# A nanobody against a nuclear transport factor 2 family protein

A tryptophan in a short helix near the C-terminus marks one end of this binding site. Beside it run several β-strands, with a serine-rich loop along their edge. The target is a nuclear transport factor 2 family protein from Micrococcales, possibly a single domain of it. Every structure and binding outcome here comes from prediction, and none from measurement.

Target: MLDSDLIARVAALEAKEEVRATIAHYNTIADEMKALDHLMDMFTDDAVVYSSSGKLAGRVAIEKFFRRAFDGGTEFNQHYVTNQVVDILPNGFARHRAYFVALQGSQGESKIILGQYDDRLVRTNQGWKFSSKVHAILGVTTPEAGWAHGFAETSPE

Starting nanobody: QVQLVETGGGLVQTGGSLRLSCKASGRTSRIAWMGWFRQAPGKERDFVAKILWRFGNTTYADSVKGRFTISRDNASNMVYLLMNNLKPEDTAVYYCAAQRIFFDDDDLDDDYIYWGQGTQVTVSS

The two are predicted to dock like this:
Amino acid sequence: MLDSDLIARVAALEAKEEVRATIAHYNTIADEMKALDHLMDMFTDDAVVYSSSGKLAGRVAIEKFFRRAFDGGTEFNQHYVTNQVVDILPNGFARHRAYFVALQGSQGESKIILGQYDDRLVRTNQGWKFSSKVHAILGVTTPEAGWAHGFAETSPE
Amino acid sequence: QVQLVETGGGLVQTGGSLRLSCKASGRTSRIAWMGWFRQAPGKERDFVAKILWRFGNTTYADSVKGRFTISRDNASNMVYLLMNNLKPEDTAVYYCAAQRIFFDDDDLDDDYIYWGQGTQVTVSS
Repeated sequence: MLDSDLIARVAALEAKEEVRATIAHYNTIADEMKALDHLMDMFTDDAVVYSSSGKLAGRVAIEKFFRRAFDGGTEFNQHYVTNQVVDILPNGFARHRAYFVALQGSQGESKIILGQYDDRLVRTNQGWKFSSKVHAILGVTTPEAGWAHGFAETSPE
Repeated sequence: QVQLVETGGGLVQTGGSLRLSCKASGRTSRIAWMGWFRQAPGKERDFVAKILWRFGNTTYADSVKGRFTISRDNASNMVYLLMNNLKPEDTAVYYCAAQRIFFDDDDLDDDYIYWGQGTQVTVSS
């Protein structure tokens, strides 16, 4: 008897794909830097964002974080998400982990951002929403400096 | 797990200098950034400075820019905060913090920021 097992496995695969699509949609909205209300709809009311500024709890703190990012003068912004791992958890939760690389540009300056996501999501009647999101930036570089430079440097003393 | 131990706090006069140190131990290969926060009595914990671990990018709170310098020694897993031209409003407990990202960790806890115990800095008039 494989019918119930197959149904459960297909449902799990569909849930994982829905989570990946949610992350892609999040990045599409965030990269456009225009639809802050739509971006905020992707978070639960009590969501938490972990950033280099610490823990941002609740919609007011999270909205302020994104508004500063949208208003920060970036003219080109694209996030590329790779190495995605999705775990479907009990009670309508999921965990999403990934690397990201972001390309940003403004006023003739180009930046490459290396980072990682480690996100928690909950299924709602409106789709998956973030209950927490880890926005971890590991480093910022430029095409000119590259990414090999920073690995070798400690100050001689 | 990452453990953070601060040293270097103390009492100093206005205009003086102090250097805080933080040693990270444990699974330090997956640190995104290390930094310093401070908490004055009755206030929320405030950001002071951070350094991105991979490339050493630094960021400072406006209130300390130009006076404080964050630096790191990757070989020893140390982060330093050099505090110059200290003012009474810099009086606080200073906490070392680190954000960890862990791709293959099955830890489902809800905190990704590790904190040290804190070290007191007191700036007298």

Residues are numbered sequentially along each chain, without an antibody numbering scheme. Each variant is made from, and compared with, the best design so far, called the incumbent.

## The serine loop and neighboring strands

K50N, in the binder's CDR2, is predicted to bind more tightly and becomes the incumbent. Lys50 lies against target Ser52 and hydrogen-bonds to it, whereas Asn50 bonds to that serine's backbone. Binder framework residues Phe37 and Phe47 gain contacts with target Gly54 and Ser53, respectively, suggesting that the shorter, neutral side chain lets the loop settle closer.

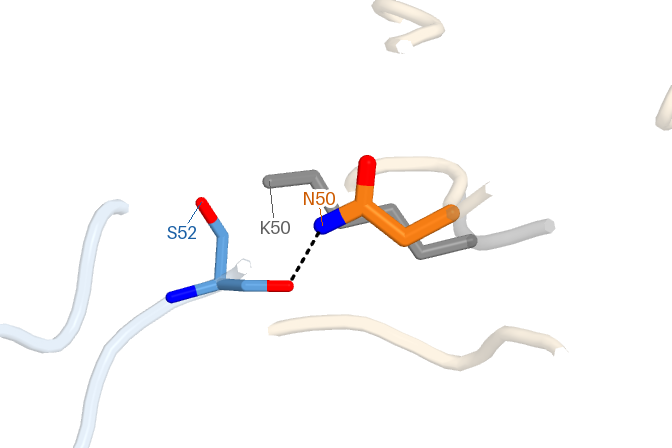
K50N beside target Ser52, with the old side chain gray, the new one orange and target residues blue. These views use one predicted model apiece and draw its polar contacts as dashes; a bond that most other predictions lack is treated as absent in the text.

Combining N50K with I113L in CDR3 gives a predicted loss. Leu113 touches target Tyr50, Gly54 and Lys55 just as isoleucine does. The restored lysine resumes its earlier contacts, and binder Phe47 leaves target Ser53. Given the previous variant, lysine is the likelier cause.

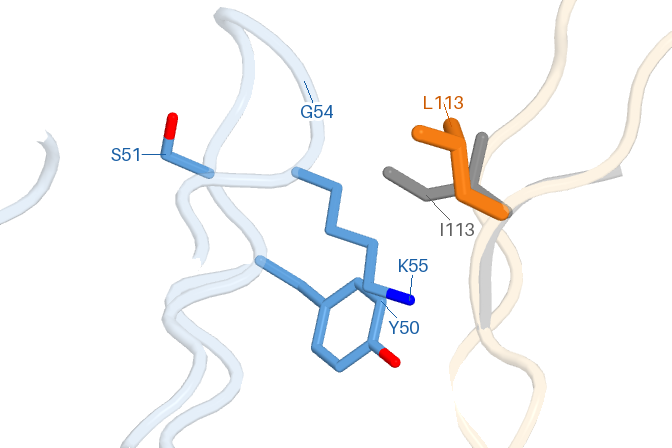
I113L near target Tyr50, Gly54 and Lys55.

F55G, in CDR2, is computed to be unfavorable. The phenylalanine rests against target Leu114, Gly139, Thr141, Trp147, His149 and Gly150. Glycine makes a backbone hydrogen bond with target Leu138, which apparently cannot repay the lost burial of an aromatic ring.

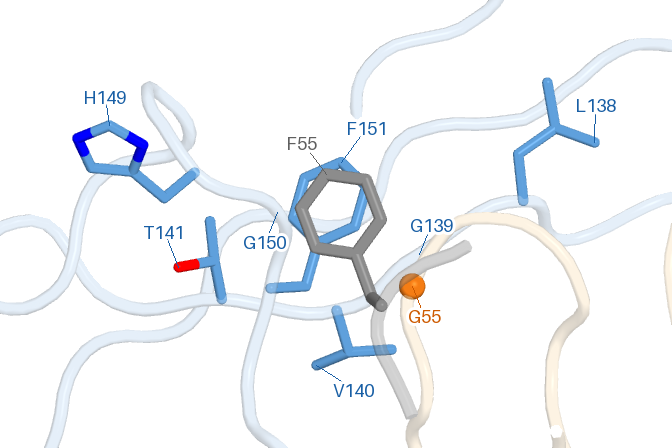
F55G near target Leu138, Gly139, His149 and Gly150.

N50Q together with Q99L in CDR3 leaves predicted binding about the same, so neither is kept. Gln50 touches target Ser52 without the backbone hydrogen bond, and binder Phe47 again loses target Ser53. Leu99 adds target Val134 to glutamine's contact with Ala136. A cost at one position may offset a benefit at the other.

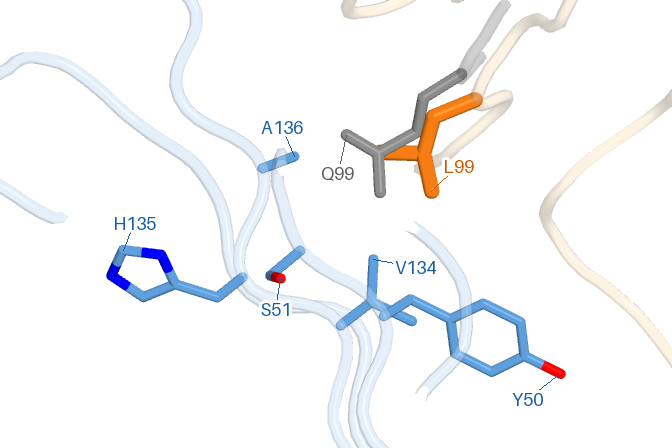
Q99L near target Tyr50, Val134 and Ala136.

## Around the rim of the site

The CDR3 substitution F103V is computed to be neutral. Phe103 covers target Arg97, Ala98, Tyr99 and Gln116, while valine only grazes Arg97. Despite its extensive packing, the ring seems dispensable.

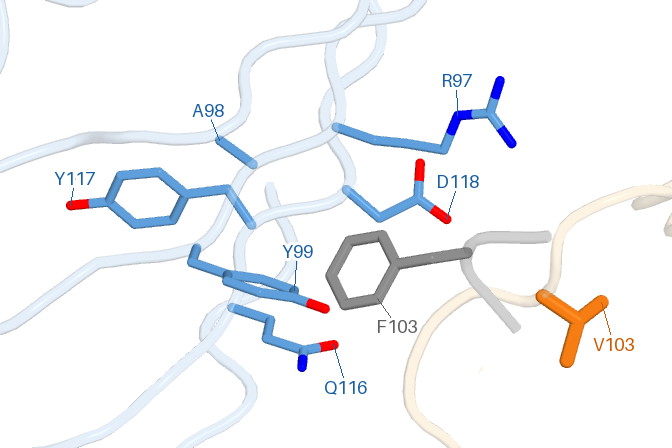
F103V near target Arg97, Ala98, Tyr99 and Gln116.

With N57S in CDR2, the nanobody is predicted to bind more weakly. Asn57 sits against target Val140 and hydrogen-bonds to its backbone. Serine is probably too short to do the same and hardly reaches the valine. A new salt bridge between binder Asp105 and target Arg97 does not make up the difference.

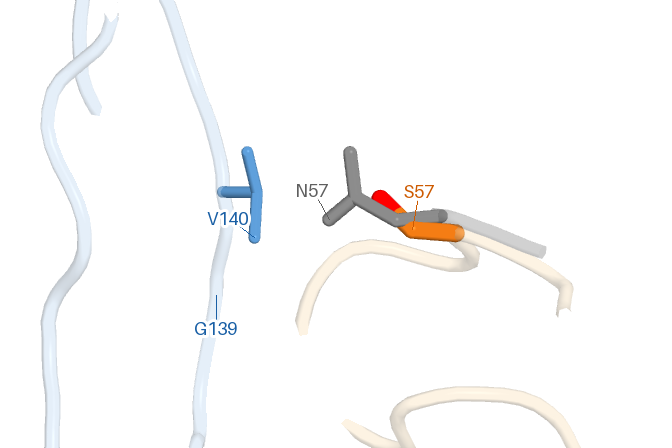
N57S beside target Gly139 and Val140.

D110E, in CDR3, makes little predicted difference. Asp110 forms a salt bridge with target Arg120; Glu110 instead hydrogen-bonds through its backbone to target Tyr50. The two arrangements may be of similar value.

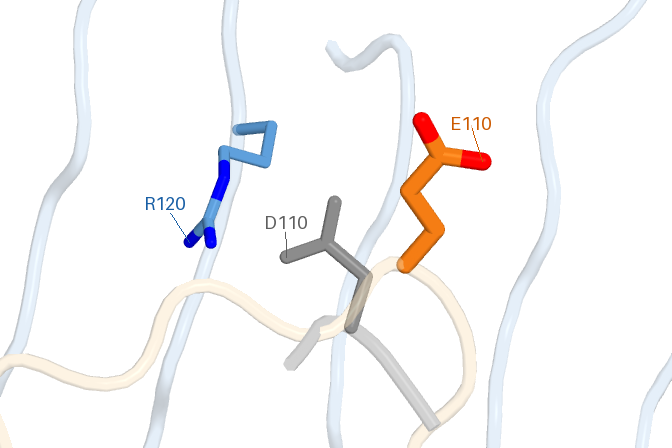
D110E beside target Arg120.

In CDR1, S29N also has no clear predicted effect. Serine touches the target's terminal Glu157, and asparagine adds a hydrogen bond to it. Chain ends are often mobile and exposed to water, which could make such a bond worth little.

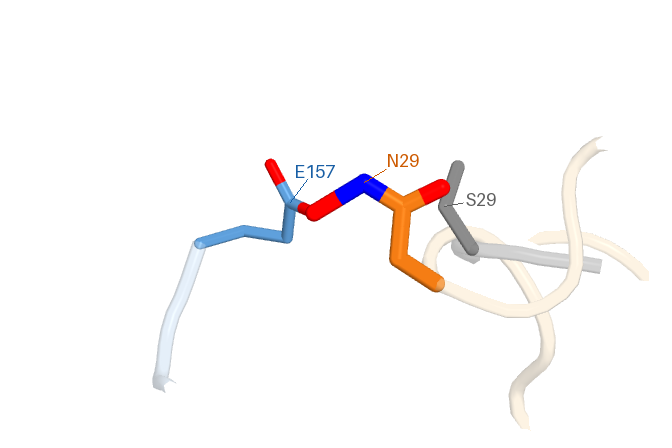
S29N beside target Glu157.

Reversing a CDR2 charge with R54D leaves computed binding essentially unchanged. Arg54 lies on target Gly150 and Phe151, and aspartate retains only the Phe151 contact. Neither forms a salt bridge, consistent with the indifference to charge.

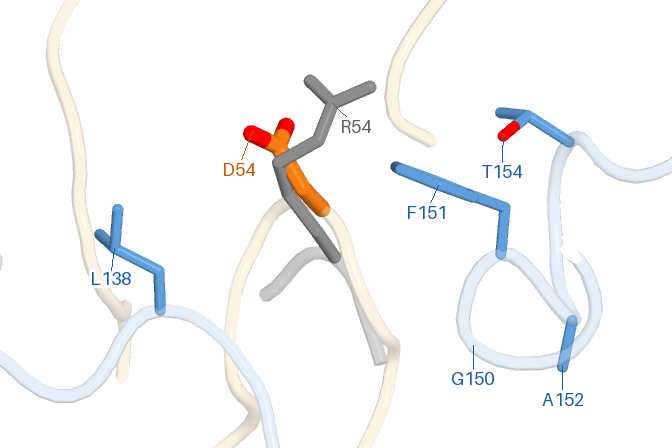
R54D near target Gly150 and Phe151.

Y112R, in CDR3, is predicted to bind about as well as the incumbent. Arginine keeps tyrosine's contacts with target Tyr50 and Val134, loses Asp118 and brings a positive charge near target Arg120. A backbone hydrogen bond appearing between binder Arg54 and target Leu138 might offset that repulsion. The incumbent still carries K50N alone.

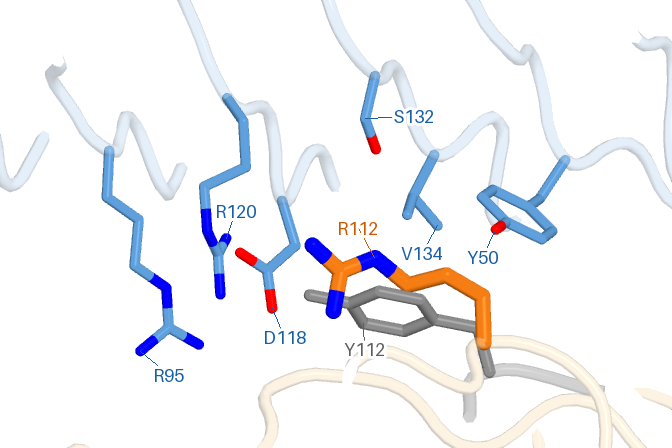
Y112R among target Tyr50, Asp118, Arg120 and Val134.

## The face of the sheet

F103Y brings a predicted gain and joins the incumbent. Tyrosine gives up phenylalanine's broad packing and only brushes target Arg95 and Arg97. Meanwhile binder Phe102 reaches target Ala98, and binder Trp33 hydrogen-bonds to the backbone of target Ser51. The tyrosine's own contacts do not explain the result; a shift in the surrounding loops may.

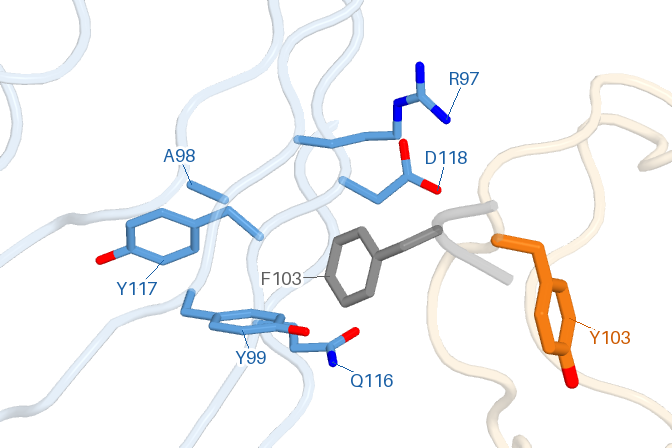
F103Y near target Arg97, Ala98, Tyr99 and Gln116.

The CDR3 pair I101P and L108A is computed to be unfavorable. Position 101 moves from target Gln116 to Ala136, position 108 loses its faint contact with target Arg95, and the newly gained contacts of binder Trp33 and Phe102 disappear. Proline restricts the backbone and may reshape the loop, although its effect cannot be separated from the alanine's.

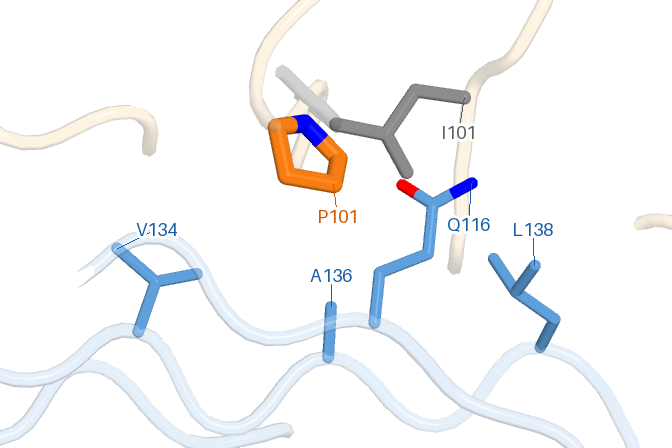
I101P near target Gln116 and Ala136.

The variant carrying Q99L and Y103L is predicted to bind more tightly, and both substitutions are carried forward. Where Gln99 touches only target Ala136, leucine also meets Tyr50 and Val134, a nonpolar patch suited to its hydrocarbon side chain. Leu103 replaces tyrosine's glancing contacts with a hydrogen bond from its backbone to target Arg95. Binder Ile101 spreads onto target Tyr117, Asp118 and Val134, though binder Phe102 leaves Ala98. CDR3 appears better seated, but neither substitution can be credited alone.

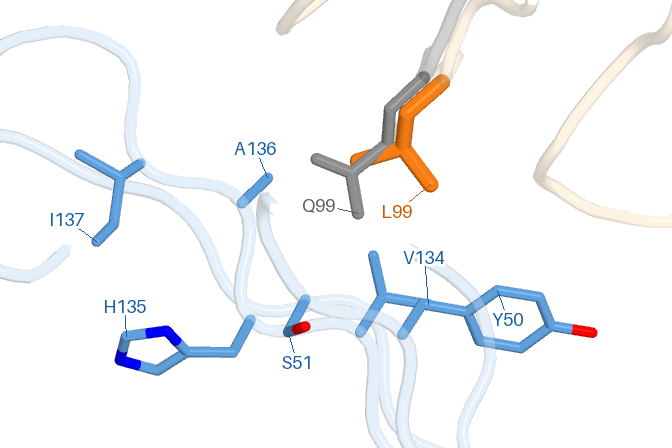
Q99L near target Tyr50, Val134 and Ala136.

L52W in CDR2, combined with L99V, produces a large predicted loss. In the incumbent, Leu52 rests on target Ile137, Leu138 and Gly139, and Leu99 covers the nonpolar patch. The variant cannot be placed reliably on the target, so its contacts are unknown. Tryptophan may be too bulky, valine too short, or both.

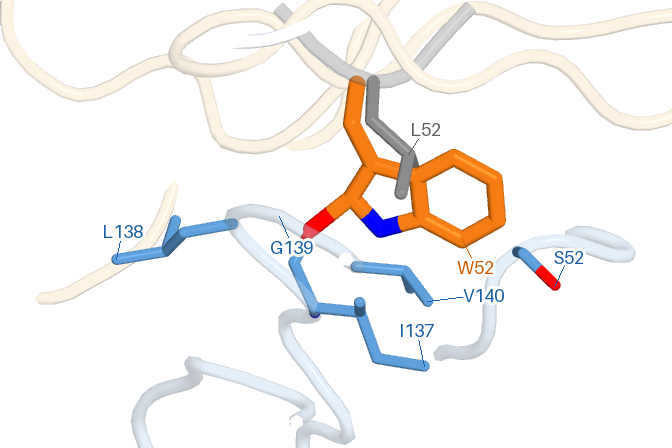
L52W near target Ile137, Leu138 and Gly139.

With F55R and I101W, predicted binding is much weaker. Arg55 hydrogen-bonds to target Thr141 and the backbones of Val140 and Gly146, but loses the ring's packing on Leu114, Trp147 and His149. Trp101 bonds to target Gln116 and reaches Leu138 while giving up Tyr117, Asp118 and Val134. Binder Leu52 and Phe102 also lose packing, on target Leu138 and Asp118 respectively. The new polar bonds seem a poor exchange for close fit. As with F55G, the aromatic ring is gone, though here the tryptophan may share the blame.

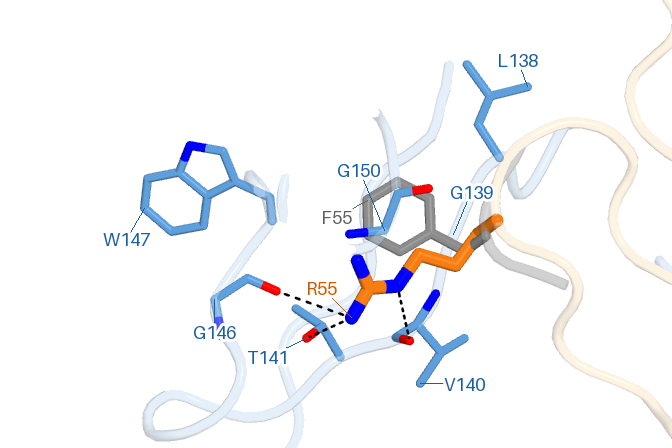
F55R near target Val140, Thr141, Gly146 and Trp147.

## What the target asks of a binder

The best design carries K50N, Q99L and F103L relative to the start. It is predicted to bind far more tightly than the starting nanobody, with a confidently modelled interface.

Final nanobody: QVQLVETGGGLVQTGGSLRLSCKASGRTSRIAWMGWFRQAPGKERDFVANILWRFGNTTYADSVKGRFTISRDNASNMVYLLMNNLKPEDTAVYYCAALRIFLDDDDLDDDYIYWGQGTQVTVSS

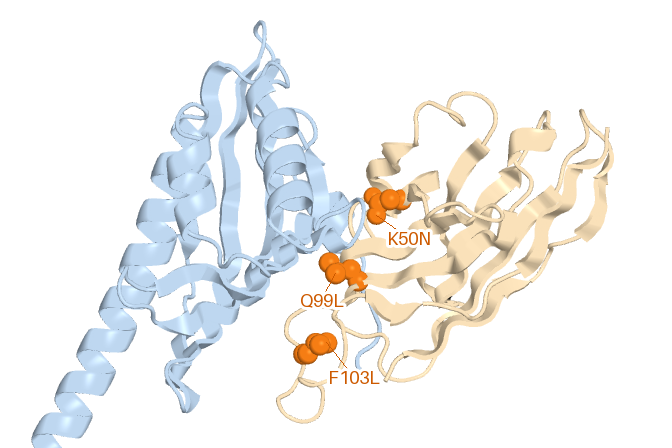
The final complex, with the target pale blue, the binder pale orange and side chains that differ from the start as orange spheres.

In CDR2, the predictions favor an aromatic ring at binder position 55 against target Leu114 and Trp147. They also favor asparagines at binder positions 50 and 57, which reach the backbones of target Ser52 and Val140. Binder Trp33, Phe37 and Phe47 complete the packing around the serine loop.

Across the strands, the favored design uses medium-sized aliphatic side chains: Leu52 on target residues 137 to 139, and Leu99 and Ile101 around target Val134 and Ala136. These preferences are less certain because they come from paired substitutions. Binder position 103 needs no aromatic ring, and positions 29, 54, 110 and 112 tolerate the replacements tried.

The predictions argue against lysine at binder position 50, serine at 57 and removing the ring at 55. More tentatively, they discourage tryptophan at 52 or 101, valine at 99 and proline at 101. Added hydrogen bonds are not computed to compensate for giving up the packing beside target Trp147.